# Designing a minibinder for a bacterial CRM domain-containing protein

The target is a bacterial CRM domain-containing protein.

Target sequence: MSDALTSAQTRKLKAIAQRLDASIKIGKNGLTDGFLKEVDDALKRDELVKVRFVEFKEEKKELAPKIAEQTQSHLVTRVGHVAVYYREKPDPAKRNIKE

Starting binder sequence: QKKALKKIKKRIRKLLSQMKKVDPDKAAEIYRQVERVLKDLQSMPKSKRFRNVAKLGIRFEKKIEKLMKKGPSPEDKLSLLQTFLIILALRLSQ

The two are predicted to dock like this:
């Protein structure tokens, strides 16, 4: 997870993310192990995940990058109370999102 | 002043390090240390640089008090305390 996303990658991921539901929520207890595992599992499965800030709306500028760090993923975008994360699968042949 | 802020930053960093190894059943001990940090933040000078951090301390203290009384699991209490300390540390670095 060391390389930054290119502008082209970011544009493509944003377009895909527009059609995603924000099914994963950060709630009143913050960055729990359960929340982080839920994000990690969704990244393993789908490579791209949308997270909703039900709580910590005023602190999302600080927390959104931290979530990326703790899930070893890229913060693709943050719009309103939603943040989008991307982590490609290790095996190129199994990746859902190809570039 | 600046010396007081440096002490608070050190305290937050130390608490975050301690929380990696803390027994969840000892959350009350960590809560008291976090509460002390939050009260120290609230007493910081009301300069433009520190005003937002002081307001954040007041808001976090109120949230922590409600959650500690309503009793989420010890693990959830530690996660919330850790989340607040992470936010404070990041905002203090700006």
């Amino acid at each position: 997870m060391s390389d930054a996303l290119t502008s082209a990658q970011t544009r493509k991921l944003k377009a895909i993310a527009q059609r995603l539901d924000a099914s994963i929520k950060i709630g009143k207890n913050g960055l729990t192990d359960g929340f982080l595992k839920e994000v990690d599992d969704a990244l393993k499965r789908d490579e791209l995940v949308k997270v909703r800030f039900v709580e910590f709306k005023e602190e999302k500028k600080e927390l959104a990058p931290k979530i990326a760090e703790q899930t070893q993923s890229h913060l693709v975008t943050r719009v309103g109370h939603v943040a989008v994360y991307y982590r490609e699968k290790p095996d190129p042949a199994k990746r859902n999102i190809k570039e | 002043q600046k010396k007081a802020l440096k002490k608070i930053k050190k305290r937050i960093r130390k608490l975050l390090s301690q929380m990696k190894k803390v027994d969840p059943d000892k959350a009350a001990e960590i809560y008291r240390q976090v509460e002390r940090v939050l009260k120290d933040l609230q007493s910081m000078p009301k300069s433009k640089r520190f005003r937002n951090v002081a307001k954040l301390g007041i808001r976090f203290e109120k949230k922590i008090e409600k959650l500690m009384k309503k009793g989420p699991s010890p693990e959830d209490k530690l996660s919330l305390l850790q989340t607040f300390l992470i936010i404070l540390a990041l905002r203090l670095s700006q």

Every structure and binding effect here, however plausible, is computed rather than measured.

## D76H/L80N/I87K/R91K

Binder D76 and L80 hydrogen-bond to target N29, I87 rests against target F56, E59 and L63, and R91 pairs with target E62. With D76H/L80N/I87K/R91K, does the binder hold on any differently?

Result: Yes, it is predicted to lose hold. No reliable pose emerges. Lysine may suit the partly hydrophobic site at 87 poorly, but no substitution is tested alone.

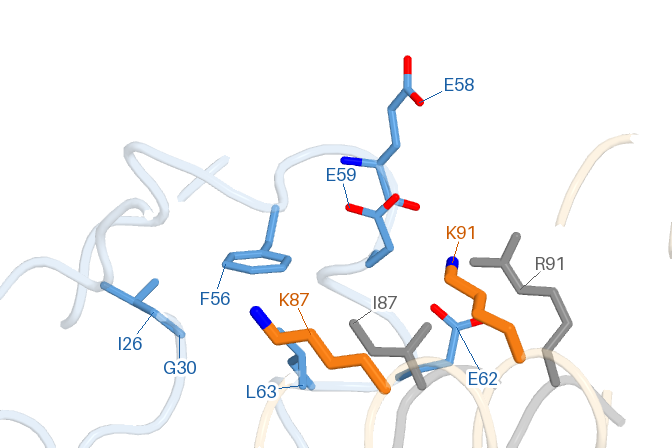
I87K/R91K overlaid on the earlier pose near target F56, E62 and L63, with old side chains gray, new ones orange and target residues blue. Here and below, any dashes link polar atoms that lie close in one sampled model; the text follows the consensus of the predictions, so the two can differ.

## D23P/R59K/L67D

Binder D23 has no steady contact, R59 forms salt bridges with target E58 and E59, and L67 grazes target K28 and N29. What would D23P/R59K/L67D do to binding?

Result: Little change is predicted, and the baseline stays. K59 keeps the salt bridges, suggesting that either positive side chain serves. P23 and D67 make no lasting contact.

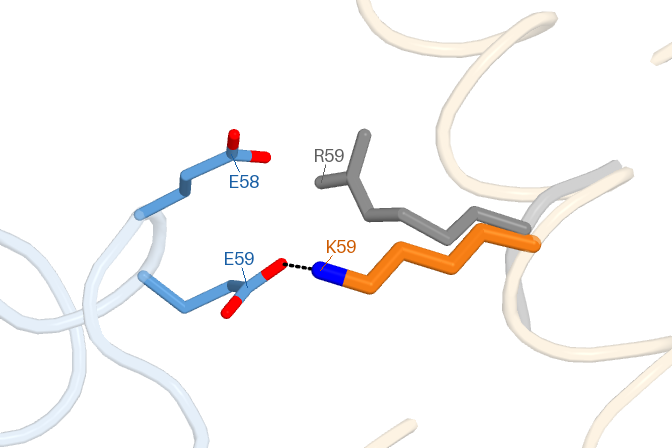
R59K beside target E58 and E59.

## L56N/D76V/I87T

Binder L56 leans on target E59, D76 bonds to N29, and I87 covers F56, E59 and L63. L56N/D76V/I87T: keep or toss?

Result: Toss; predicted binding worsens. The pose is uncertain. Valine cannot supply aspartate's hydrogen bond, and the other substitutions remove hydrophobic surface, so any could contribute.

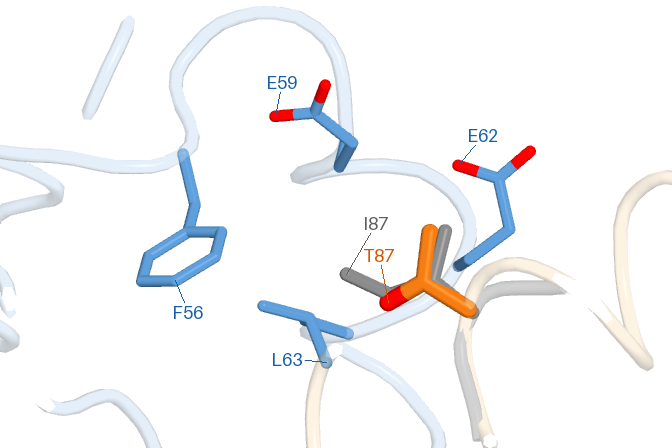
I87T overlaid on the earlier pose near target F56, E59 and L63.

## L56F/L80F/R91W

Binder L56 touches target E59, L80 lies against N29, and R91 pairs with E62. Does L56F/L80F/R91W improve complementarity?

Result: No, modelled binding worsens. With no dependable pose, we can only suspect crowding by the rings or loss of the charge pair.

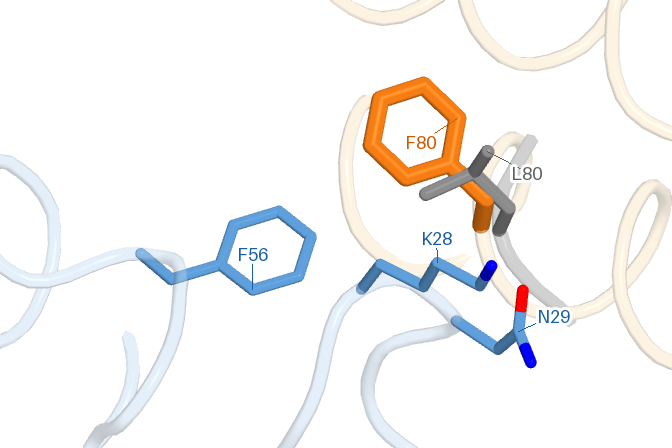
L80F near target K28, N29 and F56.

## R59L/D76N/S79F

Binder R59 pairs with target E58 and E59, D76 bonds to N29, and S79 sits against T32. Is R59L/D76N/S79F an upgrade or a downgrade?

Result: A predicted downgrade. The binder's placement is unresolved. Leucine cannot form salt bridges, and phenylalanine may be too large beside T32.

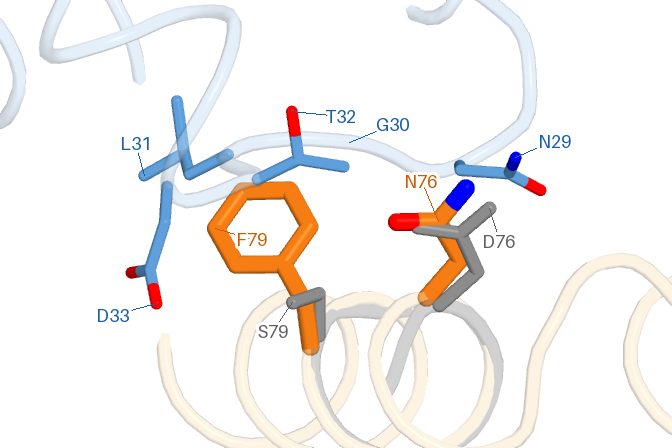
S79F/D76N overlaid on the earlier pose near target N29, L31 and T32.

## R49K/I87V

Binder R49 sits in a loop without steady target contact, while I87 meets target F56, E59 and L63. Does R49K/I87V bind more strongly than the baseline?

Result: Yes, stronger binding is predicted, and this becomes the baseline. V87 touches E59, E62 and L63, leaving F56. A smaller side chain that remains hydrophobic may seat the helix better, though K49, still without contact, could help indirectly.

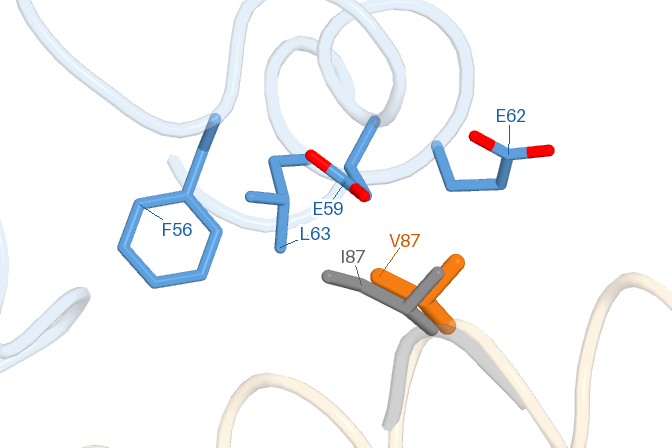
I87V among target F56, E59, E62 and L63.

## L67M/T83E/L90K/R91Y

Binder L67 brushes target K28 and F56. T83 nestles against target G30, F56 and L63 and hydrogen-bonds to the L31 backbone. L90 and R91 meet target E62, with R91 also bonding to the E58 backbone. Does L67M/T83E/L90K/R91Y change the binder's hold?

Result: Yes, the predicted hold is far weaker. No trustworthy pose is found. Putting charge into threonine's snug site is one plausible cause, and losing arginine's bonds is another.

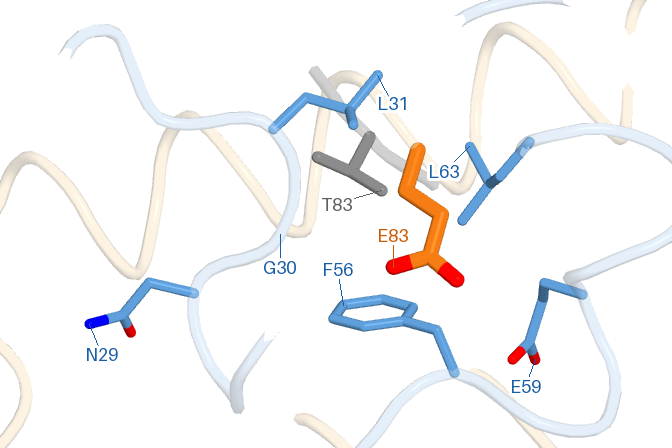
T83E overlaid on the earlier pose near target G30, L31, F56 and L63.

## K70G/D76E/L80W/I86V

Binder K70 grazes target K28, D76 and L80 bond to N29, and I86 rests on K66. Suppose we introduce K70G/D76E/L80W/I86V: what happens?

Result: Binding is expected to weaken. W80 reaches K28 and F56 and bonds to the K28 backbone, V86 keeps K66, and G70 loses contact. Binder S79 leaves T32 for a bond to the N29 backbone. The original N29 bonds from 76 and 80 vanish, perhaps outweighing these gains.

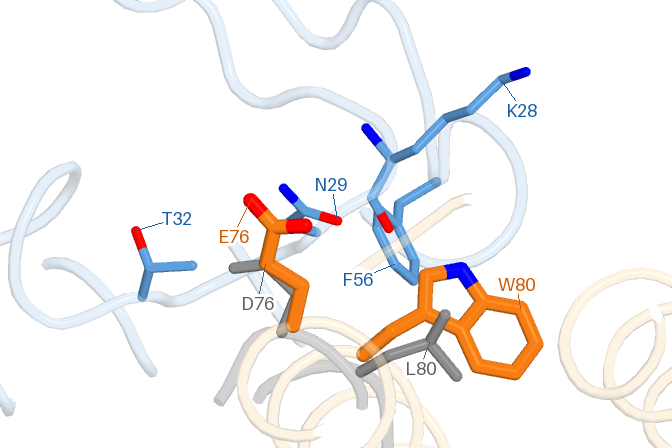
L80W/D76E near target K28, N29 and F56.

## Q1S/E35K/S79A

Binder Q1 and E35 have no steady target contact, and S79 touches target T32. Should we keep or toss Q1S/E35K/S79A?

Result: Keep; computed binding improves, giving a new baseline. A79 still touches T32, while S1 and K35 stay off the interface. Alanine may suit T32's methyl group, and K35 may favor the acidic target patch from afar, but the contacts do not settle it.

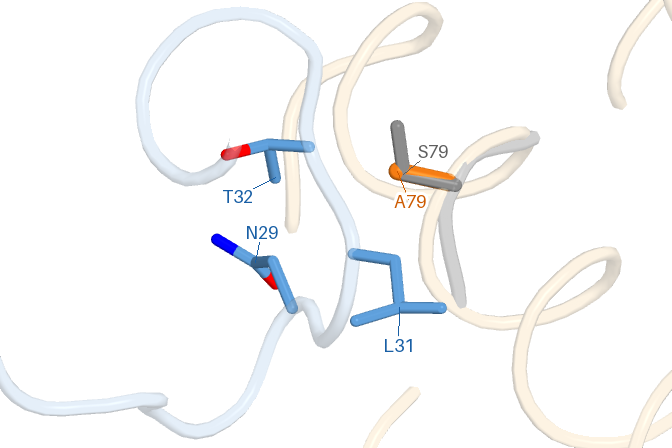
S79A near target N29, L31 and T32.

## K63Y/L80F

Binder K63 forms salt bridges with target E58 and E59, and L80 shares a backbone hydrogen bond with N29. Does K63Y/L80F make a better fit?

Result: No, predicted binding worsens. Y63 trades its salt bridges for contact with K28 and a bond to N29. F80 keeps the backbone bond and reaches F56. Although binder L56 and R59 gain contacts, D76 loses its N29 bond and F84 leaves F56, suggesting that the rings displace useful neighbors.

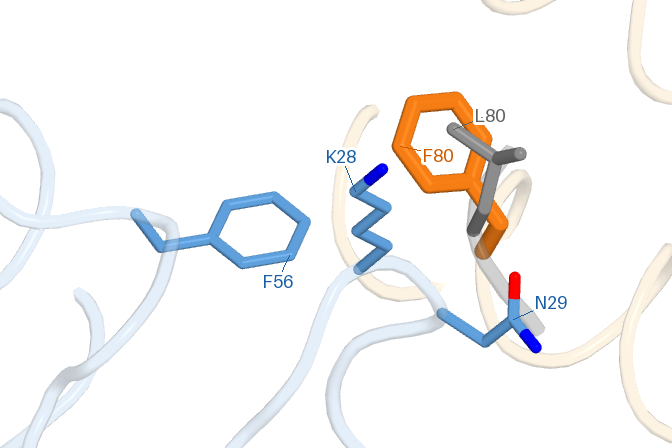
L80F beside target K28, N29 and F56.

## K63R/L67V/D76L

Binder K63 pairs with target E58 and E59, L67 skims K28, and D76 bonds to N29. Is K63R/L67V/D76L a step up or down?

Result: A large predicted step down. R63 keeps the salt bridges, but V67 loses contact and L76 touches N29 without bonding. Binder L80 gains F56 but loses its N29 backbone bond, A79 leaves T32, and T83 leaves G30. The grip on this target loop apparently loosens.

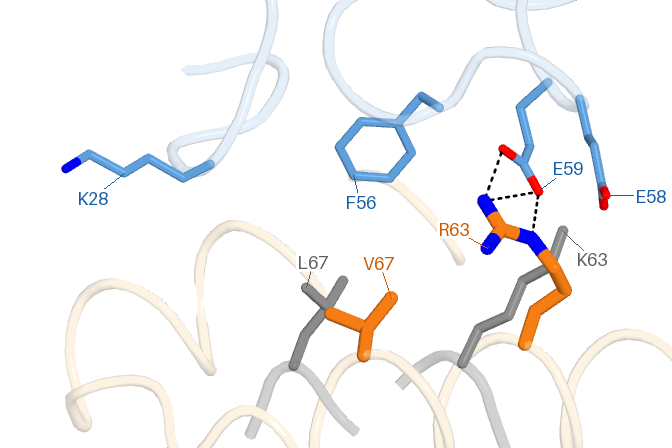
K63R/L67V near target K28, E58 and E59.

## K6R/V22A/F60L/L90A

Binder K6, V22 and F60 lack steady target contacts, while L90 lies against target E62. Does K6R/V22A/F60L/L90A bring stronger binding?

Result: Yes, modelled binding strengthens, and the baseline takes these substitutions. A90 still touches E62, L60 grazes E59, and R6 and A22 make no contact. Binder V87 leaves E62, and K63 moves its salt bridging to E55 as R59 takes over E58 and E59. Less bulk may allow this wider charge pairing, though no single substitution can claim credit.

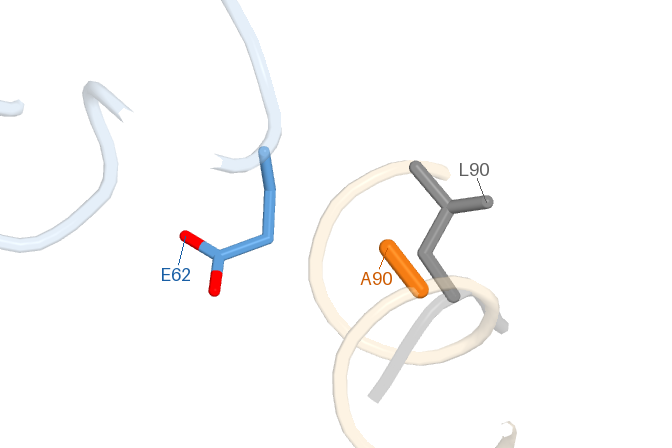
L90A beside target E62.

## L67Y/P72A/D76R

Binder L67 now rests against target K28, E55 and F56, P72 brushes N29, and D76 bonds to N29. Does L67Y/P72A/D76R hold on any differently?

Result: Yes, it loses hold in the prediction. Y67 bonds to E55, A72 loses contact, and R76 touches N29 without bonding. Binder K63 swaps E55 for E58 and E59, and R59 loses its salt bridges. Both the loop grip and the charge pairing seem to suffer.

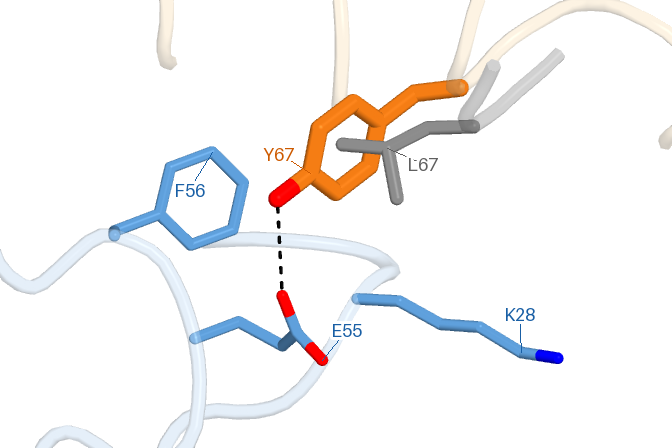
L67Y near target K28, E55 and F56.

## L60A/K70S/A79I/I86V

Binder L60 grazes target E59, K70 touches K28, A79 meets T32, and I86 spans L63 and K66. What would follow from L60A/K70S/A79I/I86V?

Result: Binding is expected to weaken greatly. A60 and S70 lose contact, V86 gives up L63, and I79 stays on T32. Binder R59 loses its salt bridges, and K63 shifts from E55 to E59. Thinner packing, perhaps with crowding at 79, may be responsible.

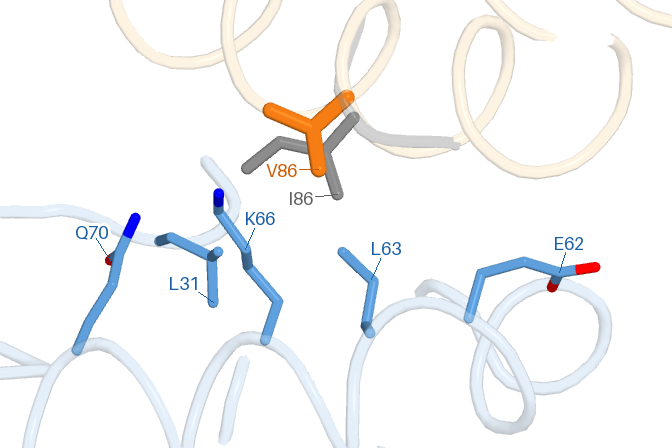
I86V near target L63 and K66.

## K21H/L67Y/K70E

Binder K21 has no steady contact, L67 meets target K28, E55 and F56, and K70 lies along K28. K21H/L67Y/K70E: keep or toss?

Result: Toss; computed binding worsens. H21 makes no contact, E70 gains a salt bridge with K28, and Y67 bonds to E55. Yet binder K63 again abandons E55 for E58 and E59, and R59 loses E58. The new bonds apparently do not repay that rearrangement.

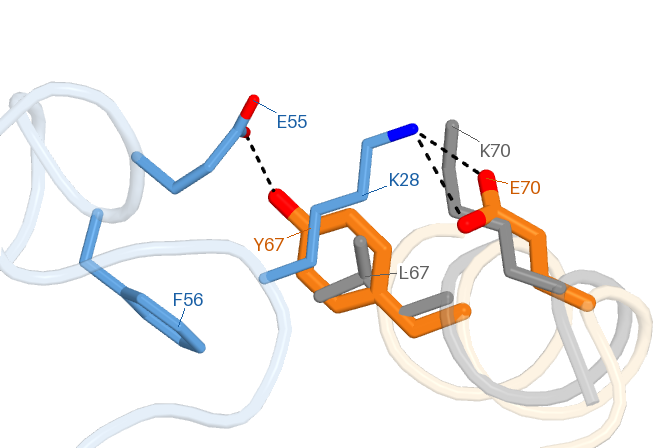
L67Y/K70E near target K28, E55 and F56.

## K9R/L67Y

Binder K9 makes no steady contact, while L67 covers target K28, E55 and F56. Does K9R/L67Y improve complementarity?

Result: No, predicted binding declines. R9 stays off the interface, and Y67 keeps leucine's partners while bonding to E55. Binder K63 leaves E55 and F56 for salt bridges with E58 and E59. Every L67Y design shows this change of charge partners, suggesting that tyrosine competes with K63 for E55.

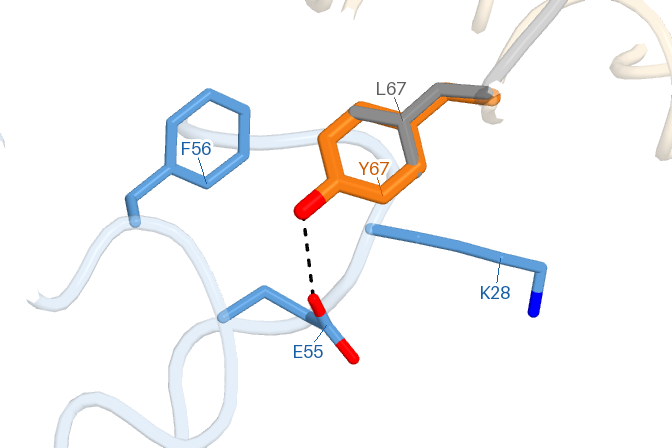
L67Y beside target K28, E55 and F56.

## L15V/Q42K/G71A

Binder L15, Q42 and G71 all lack steady target contacts. Is L15V/Q42K/G71A an upgrade or a downgrade?

Result: A large predicted downgrade. Of the new residues, only A71 reaches the target, brushing N29. Binder K63 leaves E55 and F56 and replaces R59 in pairing with E59. The contacts hardly explain so large a loss; altered helix packing or a stiffer loop might.

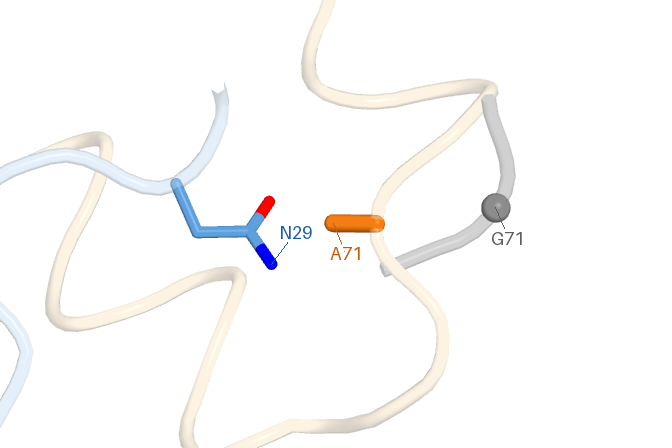
G71A near target N29.

## What the predictions favor

The best design carries Q1S/K6R/V22A/E35K/R49K/F60L/S79A/I87V/L90A. It is predicted to bind far better than the start, with a confidently modelled interface.

Final binder sequence: SKKALRKIKKRIRKLLSQMKKADPDKAAEIYRQVKRVLKDLQSMPKSKKFRNVAKLGIRLEKKIEKLMKKGPSPEDKLALLQTFLIVLAARLSQ

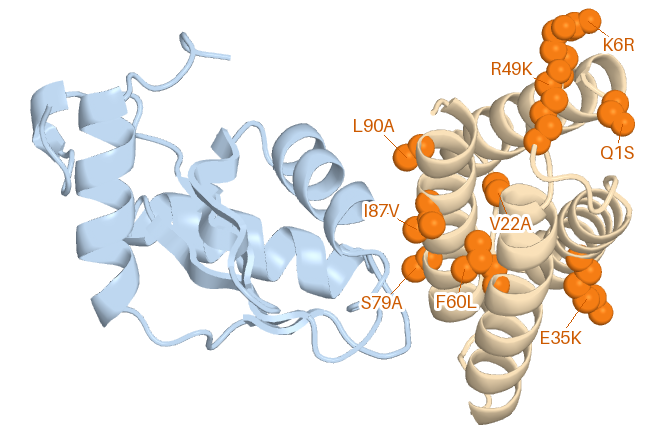
The final complex, with the target pale blue, the binder pale orange and side chains that differ from the start as orange spheres.

On binder helix 4, the predictions favor D76 and L80 hydrogen-bonding to target N29, and T83 bonding to the L31 backbone. Hydrophobic L80, F84, I86 and V87 cover target F56 and L63. Small side chains suit 79 and 90, facing target T32 and E62, while R91 supplies positive charge to E62.

On helix 3, they favor positive residues at 59 and 63, shared across target E55, E58 and E59, with leucine at 67 against F56 and K70 alongside K28.

Since substitutions come in groups, the cautions are inferences. The predictions argue against replacing D76 or R91, aromatic rings at 67 or 80, bulk at 79, charge at 83, polar residues at 87 and shortening I86. A new contact seems worth little if it disturbs the N29 bonds or the spread of salt bridges.